# Tuning a minibinder against the acetyltransferase YpeA

YpeA is an acetyltransferase, an enzyme that transfers acetyl groups. Our binder is an 84-residue miniprotein that meets it with two helices.

The target sequence, which may be one domain of the protein: MKIRPFETRDTDEVIMLWEACALTRPWNNPALDIQRKSALDDDLFLVGEKDGMIAGTVMAGYEGHRGWINYLAVAPSARHCGLGKQLMINVEARLLELGCPKINLQIRHGNDAVIAFYEAIGFSTDACVSMGKRLIPDA

The starting binder: MSGGTPAEREEYREMVIDAFREADENYLRQLRRADRREARALEEARRTGDEAEAARARRRYGDRREELRANHAEAQRYLMALLR

Structure prediction before any mutation:
């Protein structure tokens, strides 16, 4: 599979993939998330392409202290192909190119399969509480 | 990688080799971006006759290239470790 930066033409397929992976929520607008990320032009929004179709995504960020992973998605039809690991290898290398020393992410409580995936590629649980505050409503 | 069939280990190795290619392309792109930004800064300094600004720009982008090279070496070490 080919890993490449997101392009605007990918938008509809990416949103459909995120919906199929249950990564969208009523209070988050995925089109706005894509628009905001694209405006950064940082090459940290990657897609996995197979036969001209989007089969996976990863949206990463680097704020100068930590890297962040959001929207790691793999199409159900492509999950046996190791595409999630391939996406993470590429985005970790890009974060290293930026001088990023550590990557953080959030996993919904009880999602043992996702925890196991990240542990298998070298992540471990941090002893901390995750907190959030909404500044601008999407809806 | 410990475990996996010979075909799975070979597929993993190919993923890592492709990631080396992508990292090299990204590094070269960042170097070209730094070169273009330095050229613009030096042209502005020439237009205004500000030799101190020209010297600052050369130091800034020289430091930037050293940083890019060091970070790229770190990315290469990460990828190499995955092939062990």
């Amino acid at each position: 599979m080919k890993i490449r930066p997101f392009e605007t033409r990918d938008t509809d397929e990416v949103i459909m993939l995120w919906e199929a992976c249950a990564l969208t929520r009523p209070w988050n607008n995925p089109a706005l998330d894509i628009q905001r990320k694209s405006a950064l032009d940082d090459d940290l929004f990657l897609v996995g392409e197979k036969d001209g179709m989007i089969a996976g995504t990863v949206m990463a960020g680097y704020e100068g202290h930590r890297g962040w992973i959001n929207y790691l998605a793999v199409a159900p039809s492509a999950r046996h192909c190791g595409l999630g690991k391939q996406l993470m290898i590429n985005v970790e290398a890009r974060l290293l190119e930026l001088g990023c020393p550590k990557i953080n992410l959030q996993i919904r409580h009880g999602n043992d399969a996702v925890i196991a995936f990240y542990e298998a590629i070298g992540f471990s649980t941090d002893a901390c509480v995750s907190m959030g505050k909404r500044l601008i409503p999407d809806a | 990688m410990s475990g996996g069939t010979p075909a799975e280990r070979e597929e993993y190795r190919e993923m890592v080799i492709d990631a080396f290619r992508e990292a090299d392309e990204n590094y070269l792109r960042q170097l070209r971006r730094a070169d273009r930004r330095e050229a613009r800064a030096l042209e502005e300094a020439r237009r205004t006759g500000d030799e101190a600004e020209a010297a600052r720009a050369r130091r800034r982008y020289g430091d930037r290239r050293e940083e890019l090279r060091a970070n790229h070496a770190e990315a290469q070490r990460y990828l190499m470790a995955l092939l062990r």

The site centers on a target helix running from Lys85 to Leu98. It offers nonpolar surface at Ile89, Ala93, Leu96 and Leu98, mixed with charges at Lys85, Glu92, Arg94 and Glu97. Beside it lie Ile3, on a strand, and the loop residues Asp41 and Asp43.

All structures and binding outcomes here are computed, not measured. Each variant is built on and compared with the best design so far, called the parent.

## 1. E22Q

E22Q may leave the binder about as potent at binding the target as the parent. Glu22, on the binder's first helix, forms a salt bridge with the target's Arg94. Glutamine gives up that charge pairing but hydrogen bonds to the backbone of target Ile3. One polar contact seems to pay for the other, and the parent stays.

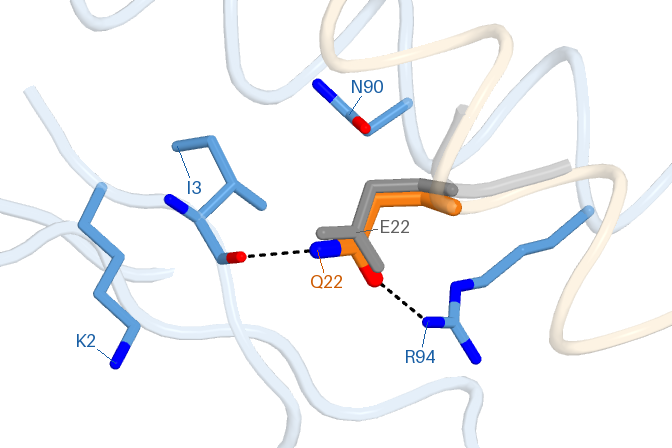
E22Q near target Ile3, Asn90 and Arg94, with the old side chain in gray, the new one in orange and target residues in blue. Only one of the repeated predictions is pictured each time, with dashes for its possible hydrogen bonds; some don't hold up in repeat predictions, and the text doesn't count them.

## 2. A19Q and N71L

A19Q with N71L versus the parent, in predicted binding: a large advantage to the parent. On the first helix, Ala19 grazes the target's Ile89 and Asn90. On the second, Asn71 rests against target Glu97 and hydrogen bonds to its backbone, which a leucine side chain cannot do. That loss or crowding from glutamine could be responsible, but the variant has no reliable modelled pose to inspect.

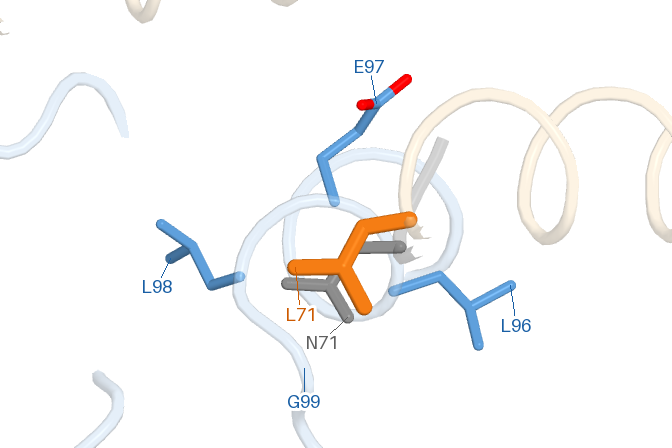
N71L beside target Leu96, Glu97, Leu98 and Gly99.

## 3. A23E and H72Q

Introduced together, A23E and H72Q are a major predicted setback for binding. Both positions face the target's Glu97: Ala23 brushes it, while His72 leans on it and makes a hydrogen bond. The variant cannot be placed with confidence. An acid next to Glu97 may be repelled, and glutamine may not reproduce the histidine's fit.

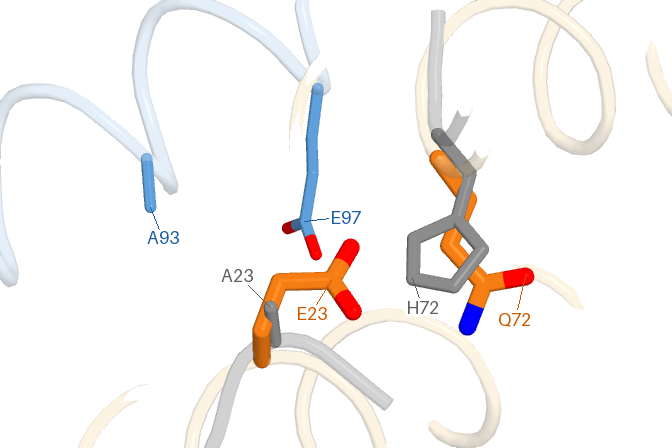
A23E and H72Q near target Ala93 and Glu97.

## 4. E74D and A75Q

E74D and A75Q may render the binder far less potent than the parent. On the second helix, Glu74 only skims the target's Leu96, while Ala75 sits against target Glu97. No dependable pose emerges. Glutamine may be too large for the alanine's space, and aspartate generally suits helices less well than glutamate, so either could contribute.

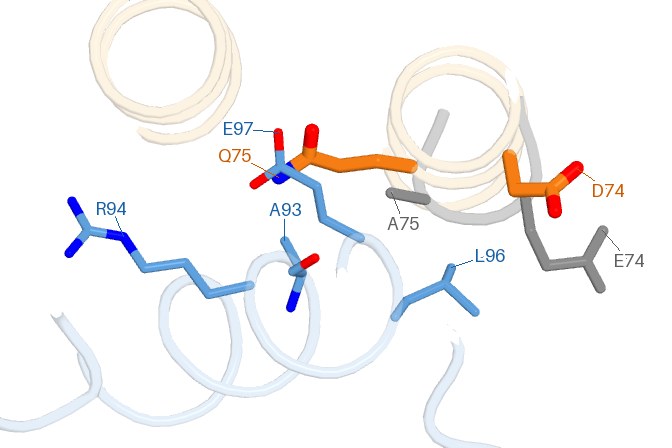
E74D and A75Q near target Ala93, Leu96 and Glu97.

## 5. Y78R

Y78R versus the parent: the predicted advantage goes to the parent. The binder's Tyr78 lies across target Glu92 and Leu96 and hydrogen bonds to Glu92. Arginine could in principle pair with that acid, but its modelled placement is uncertain. A flexible, charged chain probably covers this partly nonpolar patch less well than a ring.

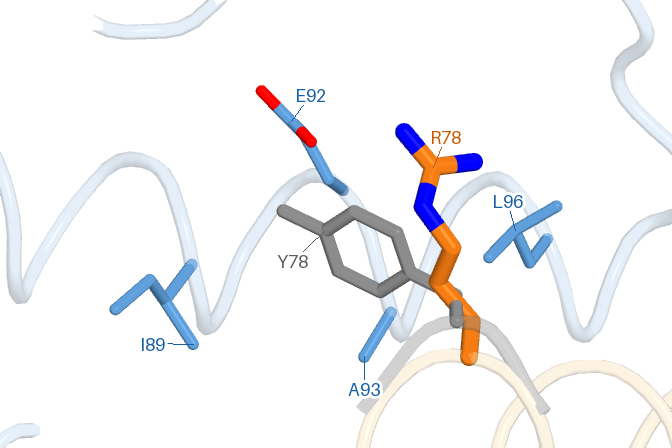
Y78R with target Ile89, Glu92, Ala93 and Leu96.

## 6. A23P and Y78F

In this binder, A23P with Y78F is an expected setback for binding. Phe78 loses the hydrogen bond to target Glu92, though its ring contacts Ile89 and Ala93 as well as Glu92 and Leu96. Pro23 makes only glancing contact with target Ala93 and Glu97. Proline tends to distort helices, so the loss cannot be pinned on the missing hydroxyl.

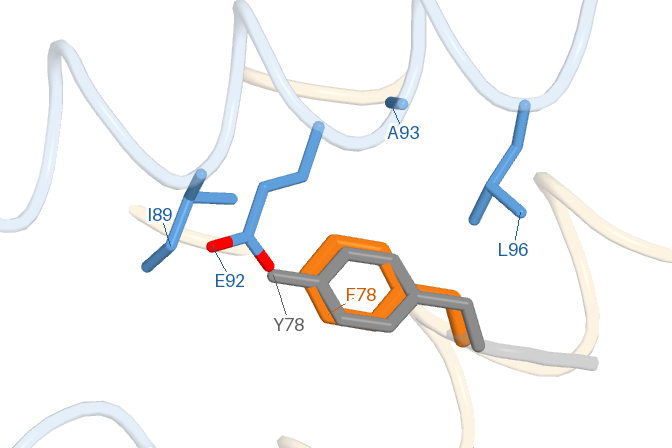
Y78F against target Ile89, Glu92, Ala93 and Leu96.

## 7. V16T

V16T may make the binder less potent than the parent. Val16, on the first helix, has just a light contact with the target's Ile89. Threonine has a similar shape but replaces a methyl group with a hydroxyl, and the resulting pose is uncertain. The position may need to stay nonpolar, either to face Ile89 or to support the binder's fold.

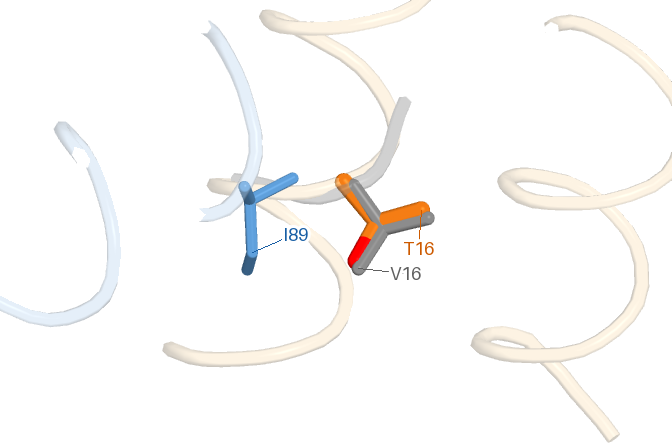
V16T next to target Ile89.

## 8. Y12H, R33K and Y78W

Y12H, R33K and Y78W versus the parent, in predicted binding: advantage to the variant. Tyr12 lay against target Lys85 and Ile89; His12 keeps only Lys85 but adds a hydrogen bond to it. Lys33, like the arginine before it, just reaches target Asp43. Trp78 still covers target Glu92 and Leu96, without tyrosine's hydrogen bond, so that bond appears dispensable.

The new polar contact and the broader ring are both plausible contributors, though neither is tested alone. All three mutations carry forward into the new parent.

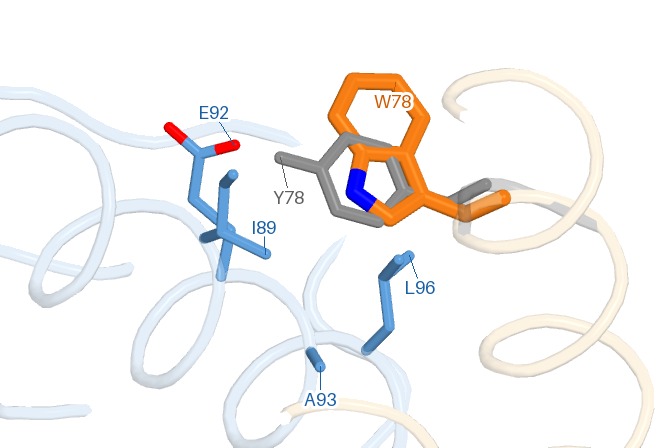
Y78W against target Ile89, Glu92, Ala93 and Leu96.

## 9. A19W, A75M and L79V

Together, A19W, A75M and L79V are a large setback for computed binding. In the parent, Ala19 lies near target Ile89 and Asn90, Ala75 against Glu97, and Leu79 against Ala93. The variant enlarges both alanines and shortens the leucine, and yields no trustworthy pose. The helices may need small residues here to approach the target closely.

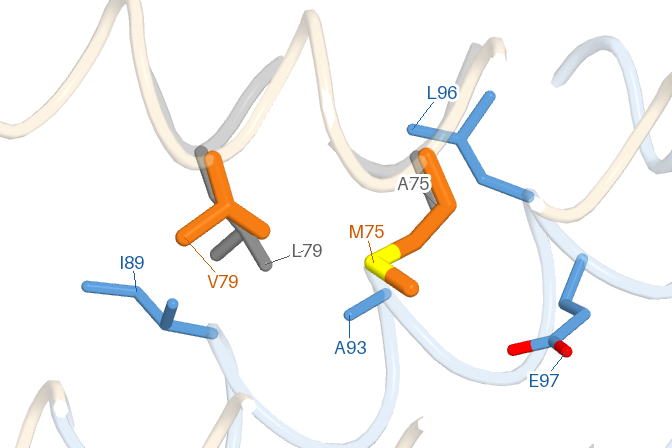
A75M and L79V near target Ile89, Ala93, Leu96 and Glu97.

## 10. E22M

E22M may leave the binder roughly as potent as the parent. In this parent, Glu22 only brushes the target's Ile3, Asn90 and Arg94, so there is no steady salt bridge to lose. Methionine settles against Ile3, a sensible nonpolar pairing that brings no clear predicted gain. The parent is kept.

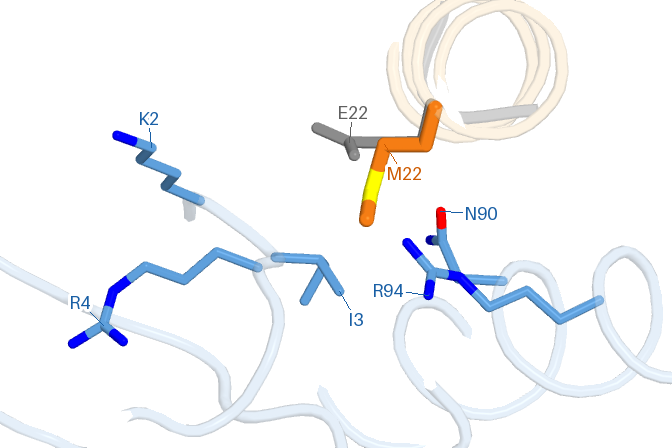
E22M near target Ile3, Asn90 and Arg94.

## 11. R29E

R29E versus the parent, in expected binding: essentially a tie. Arg29, on the first helix, forms a salt bridge with target Asp43 but also sits near the like charge of target Arg94. Glutamate makes no lasting contact with the target. Losing an attraction and a repulsion together may cancel out, and the parent stands.

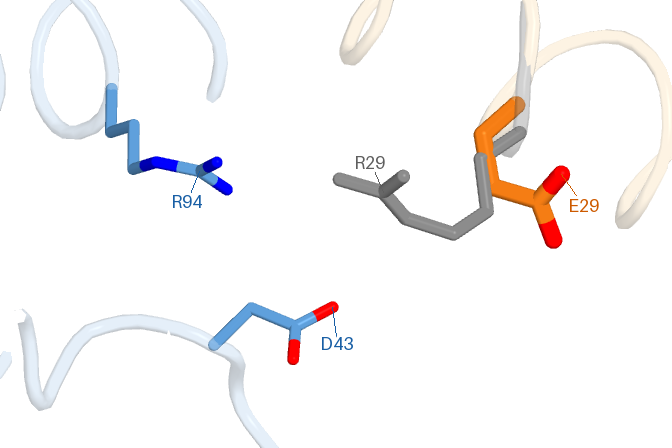
R29E near target Asp43 and Arg94.

## 12. Q30L

Introduced into this binder, Q30L is a predicted improvement for binding. Gln30, on the first helix, hardly engages the target beyond a touch of Asp43. Leucine instead nestles against target Leu98, and the binder's Ala75 gains contact with target Leu96.

As this is a single mutation, the credit is clear. The likely reason is that a weakly used polar side chain now buries nonpolar surface at the end of the target helix. This variant becomes the parent.

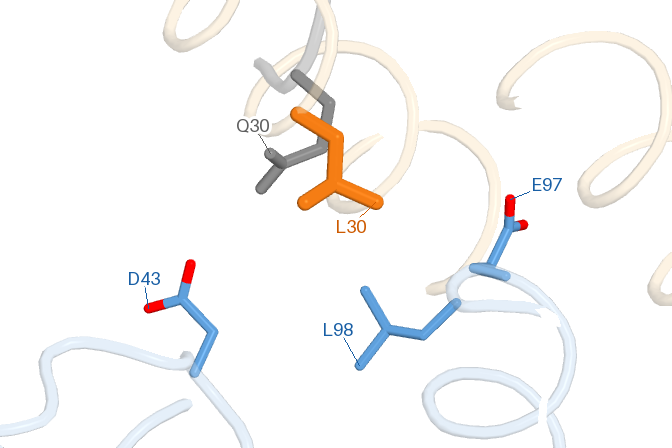
Q30L near target Asp43, Glu97 and Leu98.

## 13. E22Q on the Leu30 parent

Here E22Q may leave potency about equal to the parent's. Glutamine replaces glutamate's faint contacts with a hydrogen bond to the backbone of target Ile3. Elsewhere, the binder's Leu30 gains contact with target Glu97, while its Met15 loses target Lys85. These shifts seem to balance, and the mutation is not kept.

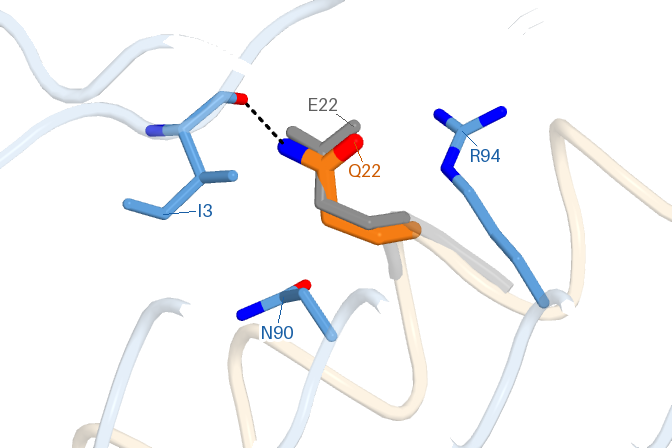
E22Q with target Ile3, Asn90 and Arg94.

## 14. A19S and K33Y

A19S with K33Y versus the parent: a wide predicted advantage to the parent. Ser19 gains a hydrogen bond to target Asn90, which the binder's Glu22 now also contacts. But Lys33, which in this parent hydrogen bonds to the backbone of target Asp41, becomes a tyrosine with no stable partner. The binder's His12 and Met15 also lose their packing against target Lys85. Weakening both ends of the first helix's contact may outweigh a new bond in the middle.

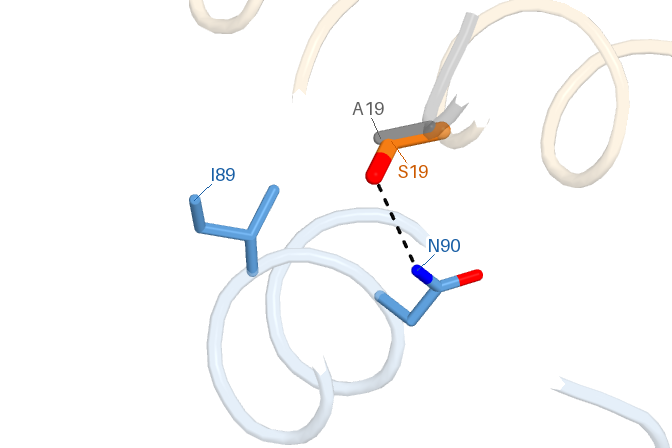
A19S beside target Ile89 and Asn90.

## 15. Y27E and L79F

Y27E with L79F is a severe setback for modelled binding. Glu27 grazes target Glu97 as tyrosine did, now bringing a like charge. Phe79 presses on target Ala93 and Leu96, where this parent's leucine only lightly meets Ile89 and Ala93.

Although the binder's Ala19 gains target Ile89, its Ala75 loses Glu97 and its Trp78 loses Ile89 and Ala93. The ring may wedge its neighbors away, though charge repulsion could also matter.

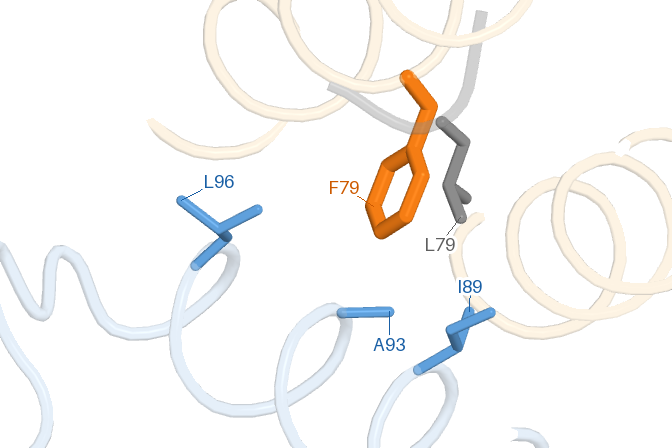
L79F against target Ile89, Ala93 and Leu96.

## 16. R64A and N71W

R64A and N71W may render the binder much less potent than the parent. On the second helix, Ala64 gives up arginine's faint contact with target Leu98. Trp71 spreads across target Glu97, Leu98 and Gly99 but loses asparagine's hydrogen bond to the Glu97 backbone. A new bond from the binder's Asp18 to target Gln86 does not rescue the variant. Both replacements of Asn71 have come in poor variants, which suggests its bond matters, though neither was made alone.

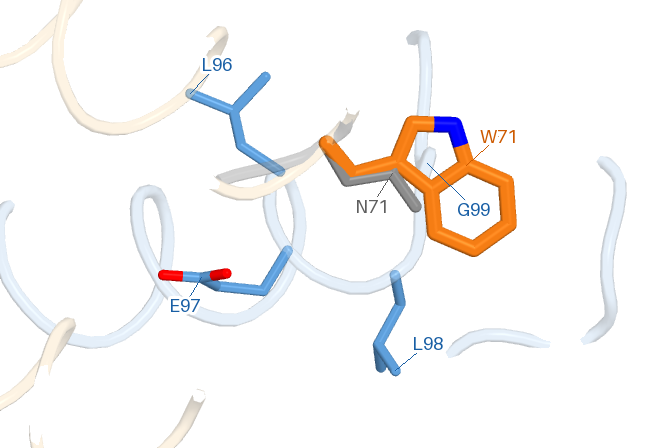
N71W beside target Glu97, Leu98 and Gly99.

## 17. M1F and R29V

M1F with R29V versus the parent, in computed binding: advantage to the variant. At the binder's N-terminus, Phe1 skims target Lys85 just as methionine did. In this parent, Arg29 lies near target Arg94 with no steady salt bridge to compensate; valine removes the repulsion and lightly touches target Asp43. The binder's Leu30 gains target Glu97, while its Met15 loses target Lys85.

Charge relief may help, but R29E also removed the positive charge and only tied, so the contacts do not fully explain the gain. Both mutations carry forward.

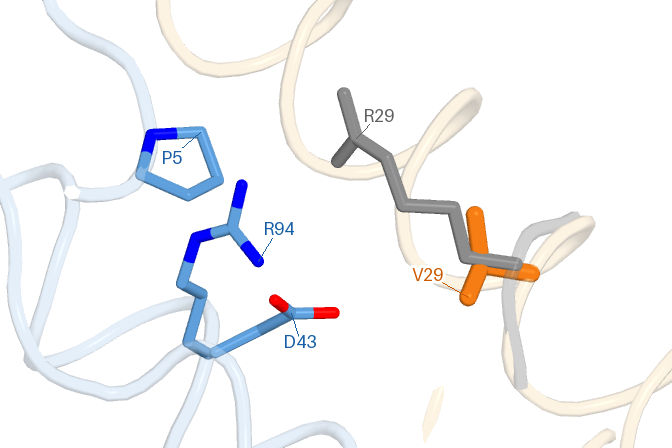
R29V near target Pro5, Asp43 and Arg94.

## 18. E22Q, R69E and H72F

Introduced together, E22Q, R69E and H72F are about neutral for predicted binding. Gln22 again bonds to the backbone of target Ile3, and position 69 has no steady target contact with either charge. Phe72 keeps histidine's packing against target Glu97 without its hydrogen bond. The binder's Tyr27 gains a backbone hydrogen bond with Glu97, while its Ala75 loses contact there. A ring may be enough at position 72 when other bonds compensate. The parent stays.

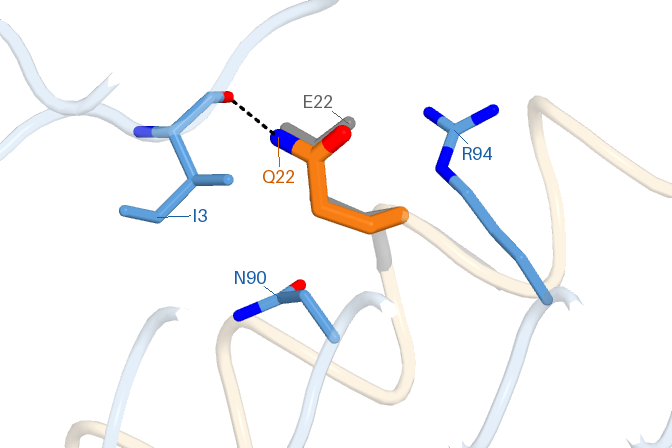
E22Q beside target Ile3, Asn90 and Arg94.

## 19. N26L, E74D and L79I

N26L, E74D and L79I may make the binder far less potent than the parent. Leu26 still lies against target Arg94 but cannot make asparagine's hydrogen bond to it. Asp74 loses a slight contact with target Leu96, while Ile79 sits more firmly against target Ala93.

The binder's Ala19 and Ala23 gain contacts along the target helix, but its His12 loses packing with target Lys85 and its Lys33 loses the bond to target Asp41. Extra packing seems a poor trade for those anchors.

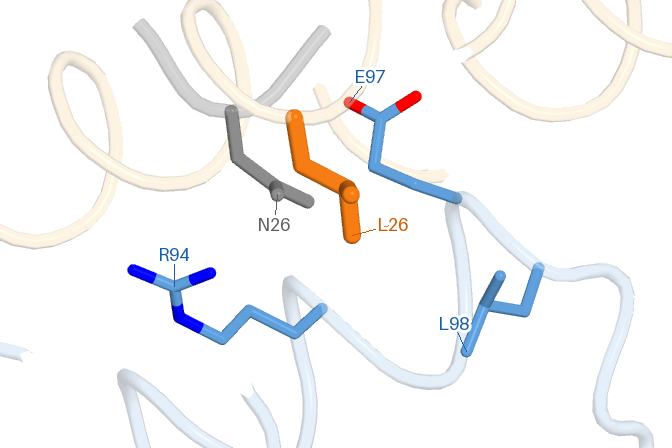
N26L near target Arg94, Glu97 and Leu98.

## What this target wants

The best design is variant 17, carrying M1F, Y12H, R29V, Q30L, R33K and Y78W. It is predicted to bind far better than the start, with a confidently modelled interface.

Its sequence: FSGGTPAEREEHREMVIDAFREADENYLVLLRKADRREARALEEARRTGDEAEAARARRRYGDRREELRANHAEAQRWLMALLR

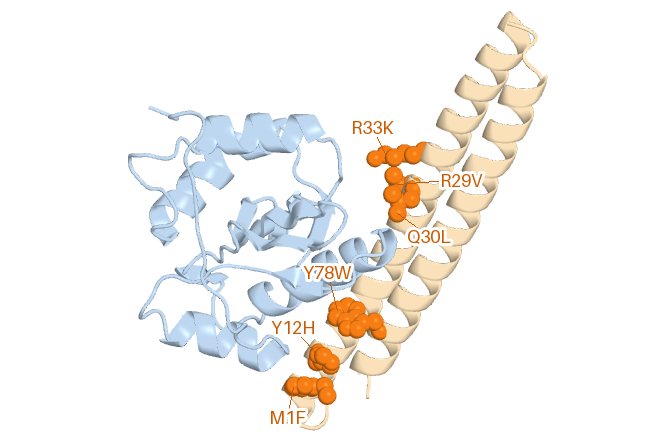
The final complex, with the target in pale blue, the binder in pale orange and the side chains that differ from the start as orange spheres.

The predictions favor nonpolar side chains along the target helix. The binder's Leu30, the only gain traced to a single mutation, covers target Glu97 and Leu98. A broad aromatic at position 78 spans target Ile89, Glu92, Ala93 and Leu96. The binder's Met15 and Leu82, never varied, add contacts with target Gly82 and Gln86, and with Ile89, respectively.

Around that packing, the models favor well-placed hydrogen bonds from binder to target: His12 to Lys85, Asn26 to Arg94, Lys33 to the Asp41 backbone and Asn71 to the Glu97 backbone. His72 also bonds to Glu97, though phenylalanine was tolerated there alongside other changes. Binder positions 22 and 29 are more forgiving, and neither appears to need its salt bridge.

The predictions disfavor threonine at binder position 16 and arginine at 78. With less certainty, because these mutations came in groups, they also argue against enlarging Ala19 or Ala75, replacing Leu79, putting proline in the first helix, placing acids near target Glu97, and trading the hydrogen bonds of Asn26, Lys33 or Asn71 for hydrophobic bulk.